The target was ACP S-malonyltransferase, a bacterial protein. Its binding site lay mainly near the C-terminus, where a helix, a short loop and a strand presented polar side chains and exposed backbone, flanked by loops from earlier in the chain.

Target sequence: MPKIMADHNAEGHLDALLNIWTSSAWNEVWRDASCDVESFQRLGIRHDTRDDELWRLCQQEGIILITGNRNAEGDDSLEVTIVNHRDEDSLPVLTIGDPTRLLKDRAYAARVAEQILEYVLDLENLRGVGRLYVP

The starting binder was a nanobody (VHH): QVQLQESGGGLVQAGGSLRLSCAASGSFDSILLTGWYRQAPGKQRELLASIISFGRTNYADSVKDRFTISRDNAKNTVYLQINSLKPEDTAVYYCNSLFRVTSRGQEKYWGQGTQVTVSS

Residues are numbered sequentially along each chain, not by an antibody scheme. All structures and outcomes here were computed, and none was measured in an experiment.

At the start, the binder's CDR2 lay against the target loops around Glu88 and Gly128, CDR3 ran along the target strand from Arg131 to Tyr133, and Leu32 of CDR1 rested on target Val129. Each candidate added mutations to the best design so far, called the template.

Relative to the starting template, Leu33Thr/Ser103Thr was predicted to weaken the association with the target. Leu33 in CDR1 had grazed target Asn125 and Leu126, and Ser103 in CDR3 had grazed target Tyr133. The candidate could not be placed reliably, a result that such marginal contacts did not explain.

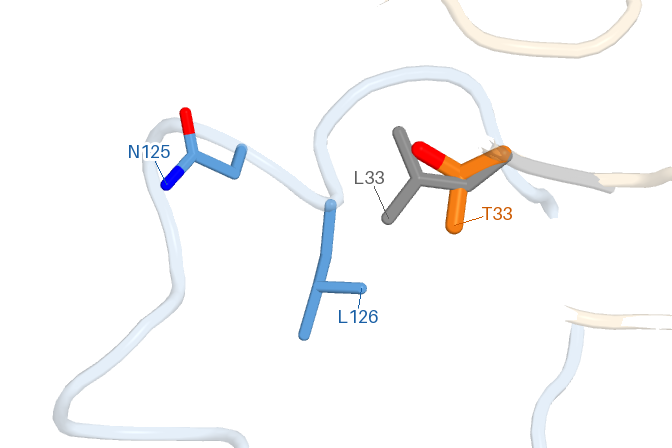
Leu33Thr is overlaid on the template's pose near target Asn125 and Leu126, with the old side chain gray, the new one orange and target residues blue. Only one of the repeated predictions is pictured each time, with dashes for its possible hydrogen bonds; a bond that most other predictions lack is treated as absent in the text.

The mutant Gly105Val/Gln106Met was classed by prediction as strongly affinity-reducing. In CDR3, Gly105 had only brushed target Tyr133, whereas Gln106 had hydrogen-bonded to target Tyr119 and the Tyr133 backbone while lying against Leu132 and Tyr133. No dependable binding mode emerged. Methionine lacks glutamine's amide and valine restricts the backbone, so either could have been responsible.

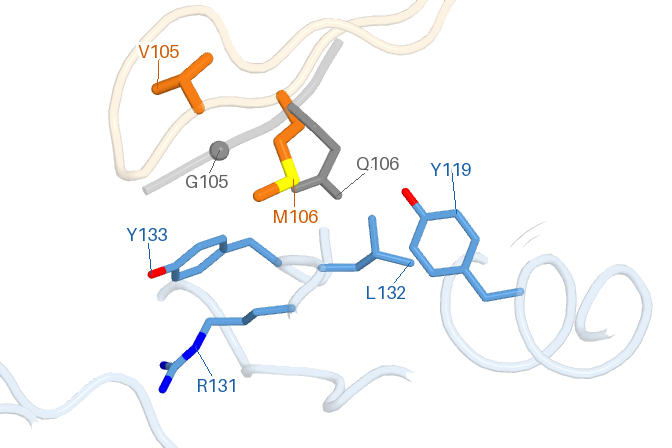
Gly105Val/Gln106Met is overlaid on the template's pose beside target Tyr119, Leu132 and Tyr133.

For Arg56Asn/Arg100Gln, predicted affinity declined steeply from the template. Arg56 in CDR2 had hydrogen-bonded to the target backbone at Glu88, Glu124 and Arg127, and Arg100 in CDR3 to that of Arg131. The shorter, neutral replacements may have been unable to reach, though the complex was too uncertain to tell.

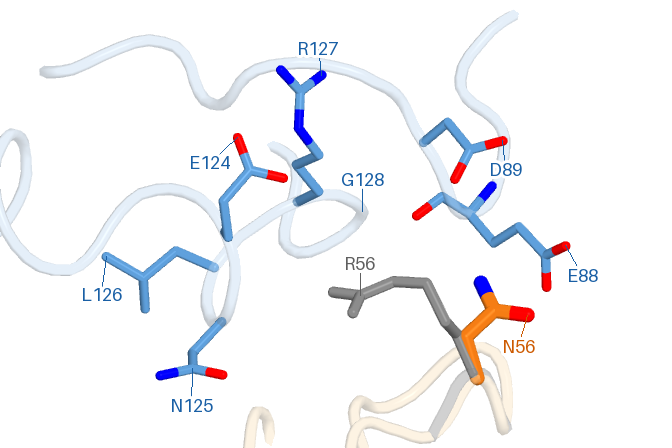
Arg56Asn is overlaid on the template's pose among target Glu88, Glu124 and Arg127.

Compared with the template, Phe54Pro/Gln106Arg was expected to weaken the association greatly. Phe54 in CDR2 had covered target Arg86, Asp87, Glu88 and Gly128, while binder Gln106 had held the target strand. The candidate found no clear position, perhaps because proline distorted CDR2 or because arginine fitted poorly beside the strand.

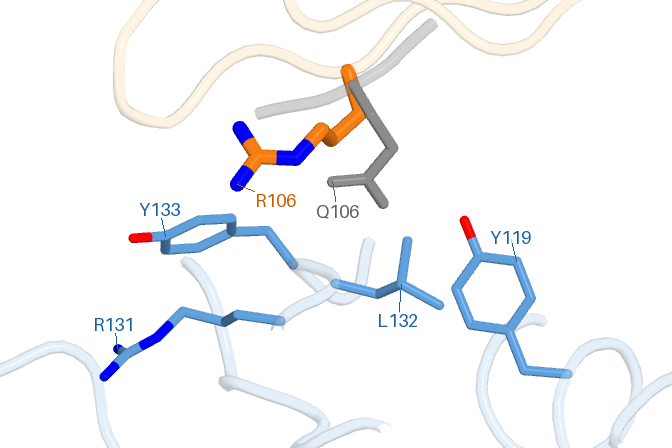
Gln106Arg is overlaid on the template's pose near target Tyr119, Arg131 and Tyr133.

The mutant Ile52Asn/Phe54Asn was computed to be affinity-enhancing and became the template. Both original CDR2 residues had offered nonpolar surface to target Glu88 and Gly128. Now Asn52 hydrogen-bonded to the target backbone at Asn125 and Arg127, and Asn54 to that of Gly128 while still touching Glu88. Small amides, able to donate and accept hydrogen bonds, probably suited this exposed backbone better.

Neighbouring contacts shifted too. Binder Leu33 settled against target Asn125, and binder Ser50 hydrogen-bonded to it. Binder Arg56 exchanged its contacts with target Glu88 for a salt bridge to Glu124, while binder Asn58 lost its bond to the Glu124 backbone.

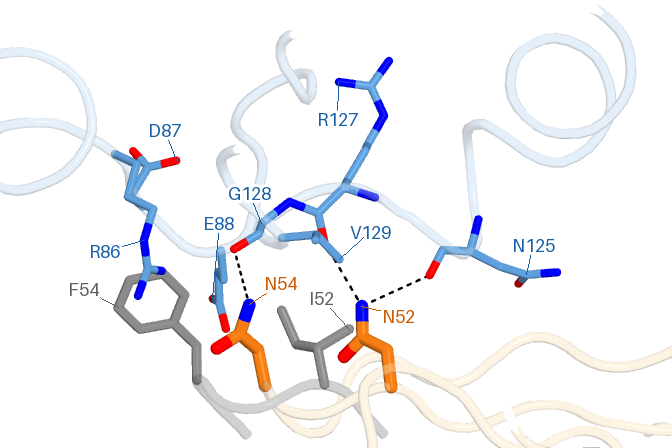
Ile52Asn/Phe54Asn is shown with target Glu88, Asn125, Arg127 and Gly128.

Against this template, Ser50Tyr/Ser103Lys weakened the modelled association. In CDR2, Tyr50 leaned on target Asn125 without serine's hydrogen bond, while Lys103 remained at the fringe of target Tyr133. A salt bridge between binder Lys108 and target Glu118 also disappeared. These polar losses plausibly outweighed the added packing.

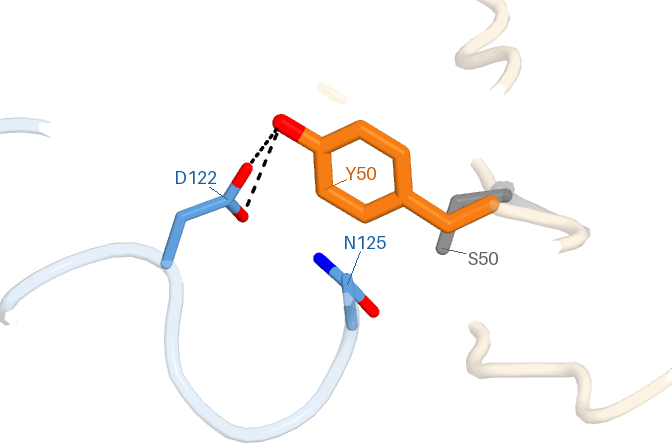
Ser50Tyr is shown with target Asp122 and Asn125.

The candidate Ser50Glu/Arg104Gln was predicted to be affinity-reducing. Glu50 kept the hydrogen bond to target Asn125 but brought a negative charge close to target Asp122. In CDR3, Gln104 preserved arginine's contacts with target Asn69 and Tyr133 and also touched Asn71. Repulsion at position 50 therefore seemed the likelier cause, although it was not tested alone.

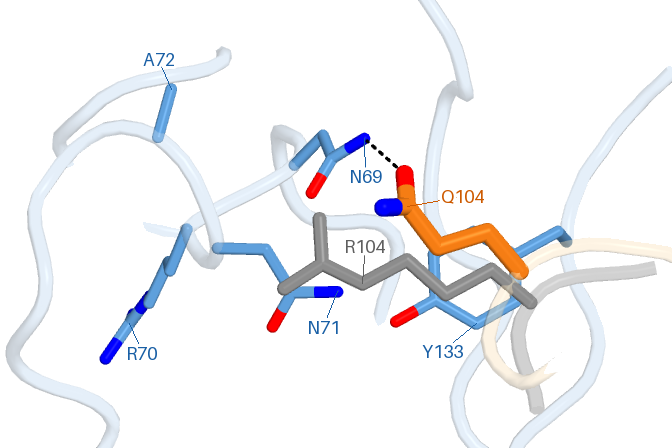
Arg104Gln is shown with target Asn69, Asn71 and Tyr133.

With Ser53Ile/Arg104Lys, predicted affinity improved over the template, and both mutations were carried forward. Neither residue at CDR2 position 53 made a lasting target contact. Lys104 gave up the hydrogen bond to target Asn69 and lay against Asn71 as well as Tyr133. The contacts offered no clear reason for the gain.

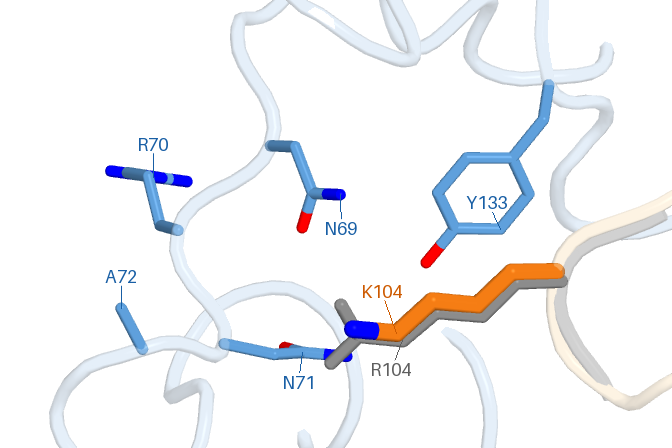
Arg104Lys is shown with target Asn69, Asn71 and Tyr133.

Relative to the new template, Leu32Arg/Arg100Gly was predicted to weaken the association severely. Binder Leu32 had made a hydrophobic contact with target Val129, and binder Arg100 had bonded to the backbone of target Arg131. No trustworthy complex resulted. A charge beside valine could have been unfavorable, as could the loss of a side chain and the added flexibility in CDR3.

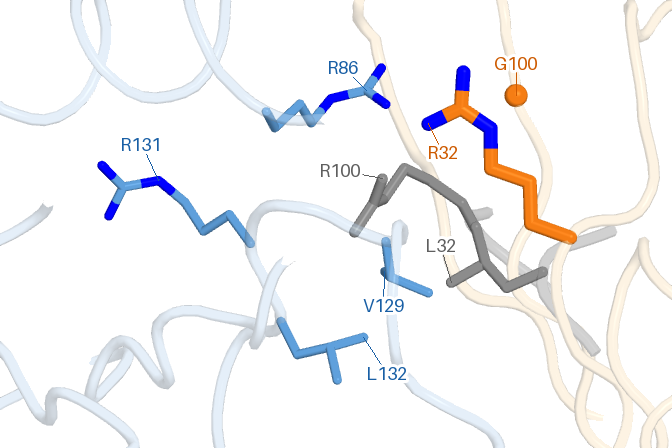
Leu32Arg/Arg100Gly is shown with target Arg86, Val129 and Arg131.

The mutant Asn52Ile/Lys104Arg was classed as strongly affinity-reducing in the prediction. Isoleucine could not reproduce the side-chain hydrogen bonds from Asn52 to the target backbone, and the candidate's placement was uncertain. Lys104 had touched target Asn71 and Tyr133. Both mutations restored starting residues, which suggested that their value depended on their surroundings, now including binder Ile53 and Asn54.

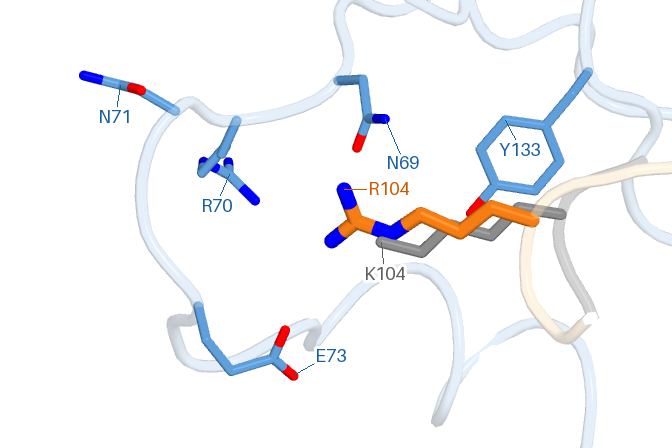
Lys104Arg is shown with target Asn69, Asn71, Glu73 and Tyr133.

For Ser50Asn/Asn52Phe, computed affinity fell far below the template. Ser50 had hydrogen-bonded to target Asn125, and Asn52 to the backbone of target Asn125 and Arg127. No convincing pose remained, possibly because a longer amide and a bulky ring disrupted this compact polar network.

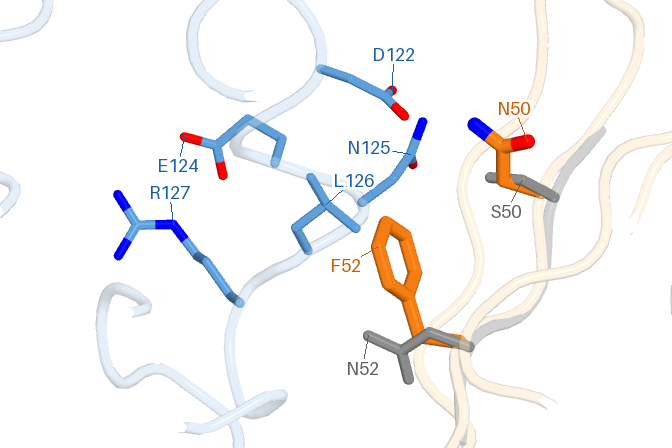
Ser50Asn/Asn52Phe is overlaid on the template's pose near target Asp122, Asn125 and Arg127.

Compared with the template, Asn54Pro/Lys104Arg was expected to weaken the association. Pro54 touched target Glu88 but lost the hydrogen bond to the Gly128 backbone. Nearby, binder Asn52 lost its bond to the target Asn125 backbone, and binder Arg56 no longer rested on target Arg127. Arg104 regained the bond to target Asn69, apparently too little to offset the disturbance in CDR2.

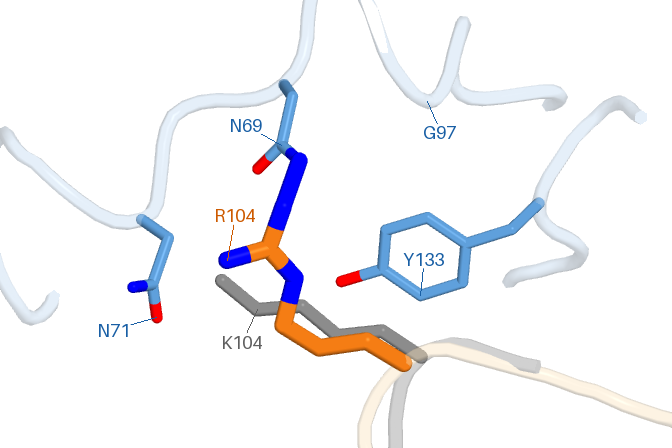
Lys104Arg is shown with target Asn69, Asn71, Gly97 and Tyr133.

The candidate Leu32Val/Arg56Thr was modelled as strongly affinity-reducing. Binder Arg56, despite lying against the like-charged target Arg127, had formed salt bridges with target Asp89 and Glu124 and bonded to the Glu124 backbone. Threonine offered neither the charge nor the reach, and Val32 may have fallen short of target Val129. Without a reliable pose, both explanations remained inferences.

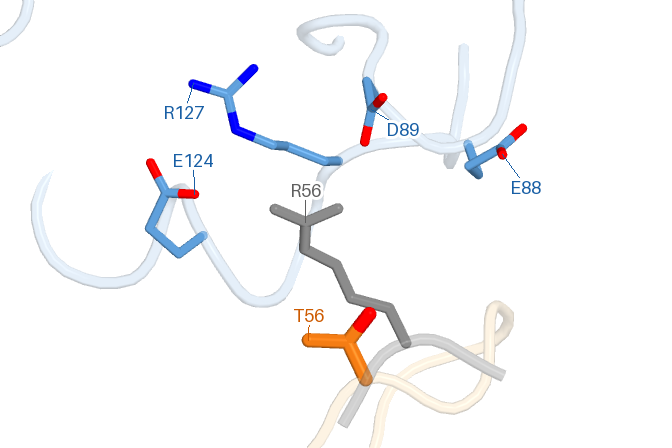
Arg56Thr is shown with target Asp89, Glu124 and Arg127.

With Asn58Leu/Gly105Arg, predicted affinity rose above the template, which this candidate replaced. In CDR2, Leu58 traded asparagine's hydrogen bond to target Asn125 for packing against Glu124 and Asn125. Arg105 made no persistent contact, while binder Leu32 came away from target Val129 and binder Lys104 from target Asn71. Leucine may have helped by covering the carbon atoms of polar residues, but an indirect contribution from Arg105 could not be excluded.

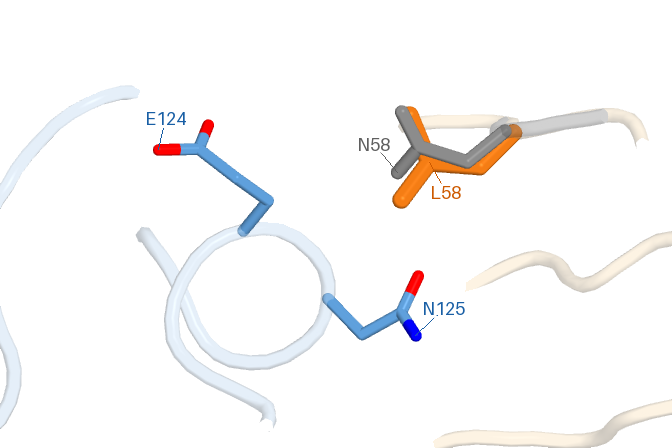
Asn58Leu is shown with target Glu124 and Asn125.

Against that template, Asn52Val/Leu98Phe greatly weakened the predicted association. Valine removed the amide that had engaged the target backbone at Asn125 and Arg127. Leu98 in CDR3 had only skimmed target Tyr119 and Leu126, and phenylalanine might have crowded that space. The new contacts could not be established with confidence.

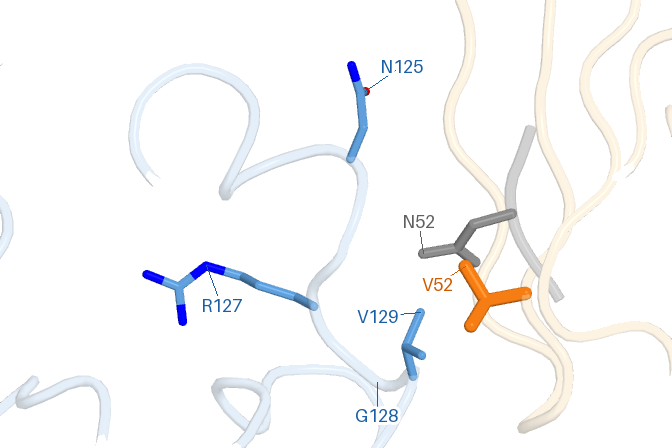
Asn52Val is shown with target Asn125, Arg127 and Gly128.

The mutant Leu58Thr/Leu98Ala was computed to be strongly affinity-reducing. Thr58 still touched target Asn125 but no longer Glu124, and Ala98 lost the light contacts with target Tyr119 and Leu126. The drop was large for such modest changes, so the leucines may also have supported the binder's own loops.

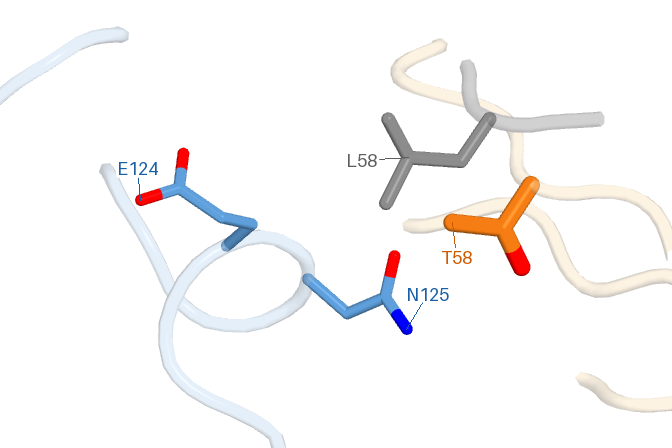
Leu58Thr is shown with target Glu124 and Asn125.

The best design overall carried Ile52Asn/Ser53Ile/Phe54Asn/Asn58Leu/Arg104Lys/Gly105Arg. It was predicted to bind far better than the starting nanobody, although confidence in its modelled interface was only moderate.

Final sequence: QVQLQESGGGLVQAGGSLRLSCAASGSFDSILLTGWYRQAPGKQRELLASININGRTLYADSVKDRFTISRDNAKNTVYLQINSLKPEDTAVYYCNSLFRVTSKRQEKYWGQGTQVTVSS

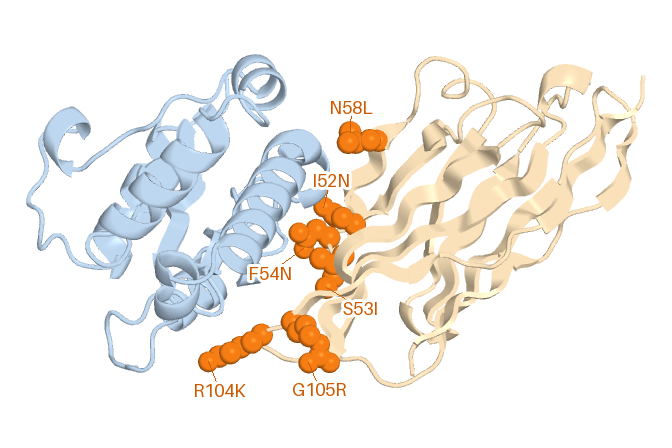
The whole final complex is shown with the target pale blue, the binder pale orange and side chains that differ from the start as orange spheres.

For this target, the predictions favored a CDR2 with small polar side chains at its centre: Ser50 bonding to target Asn125, and Asn52 and Asn54 engaging the target backbone at Asn125, Arg127 and Gly128. Around these, they favored a long positive residue, Arg56, between target Asp89 and Glu124, and leucines at binder positions 33 and 58 against target Asn125. In CDR3, the preferred design held the target strand's backbone through Arg100 and Gln106, reached target Asn69 and Tyr133 with Lys104, and paired Lys108 with target Glu118.

The predictions disfavored candidates that replaced binder Asn52 with a hydrophobic residue, put bulk or negative charge at position 50, introduced proline at 54, replaced Gln106, or shortened Arg56, Arg100 or the leucines at 58 and 98. Because every candidate carried a pair of mutations, these preferences for single positions remained inferences.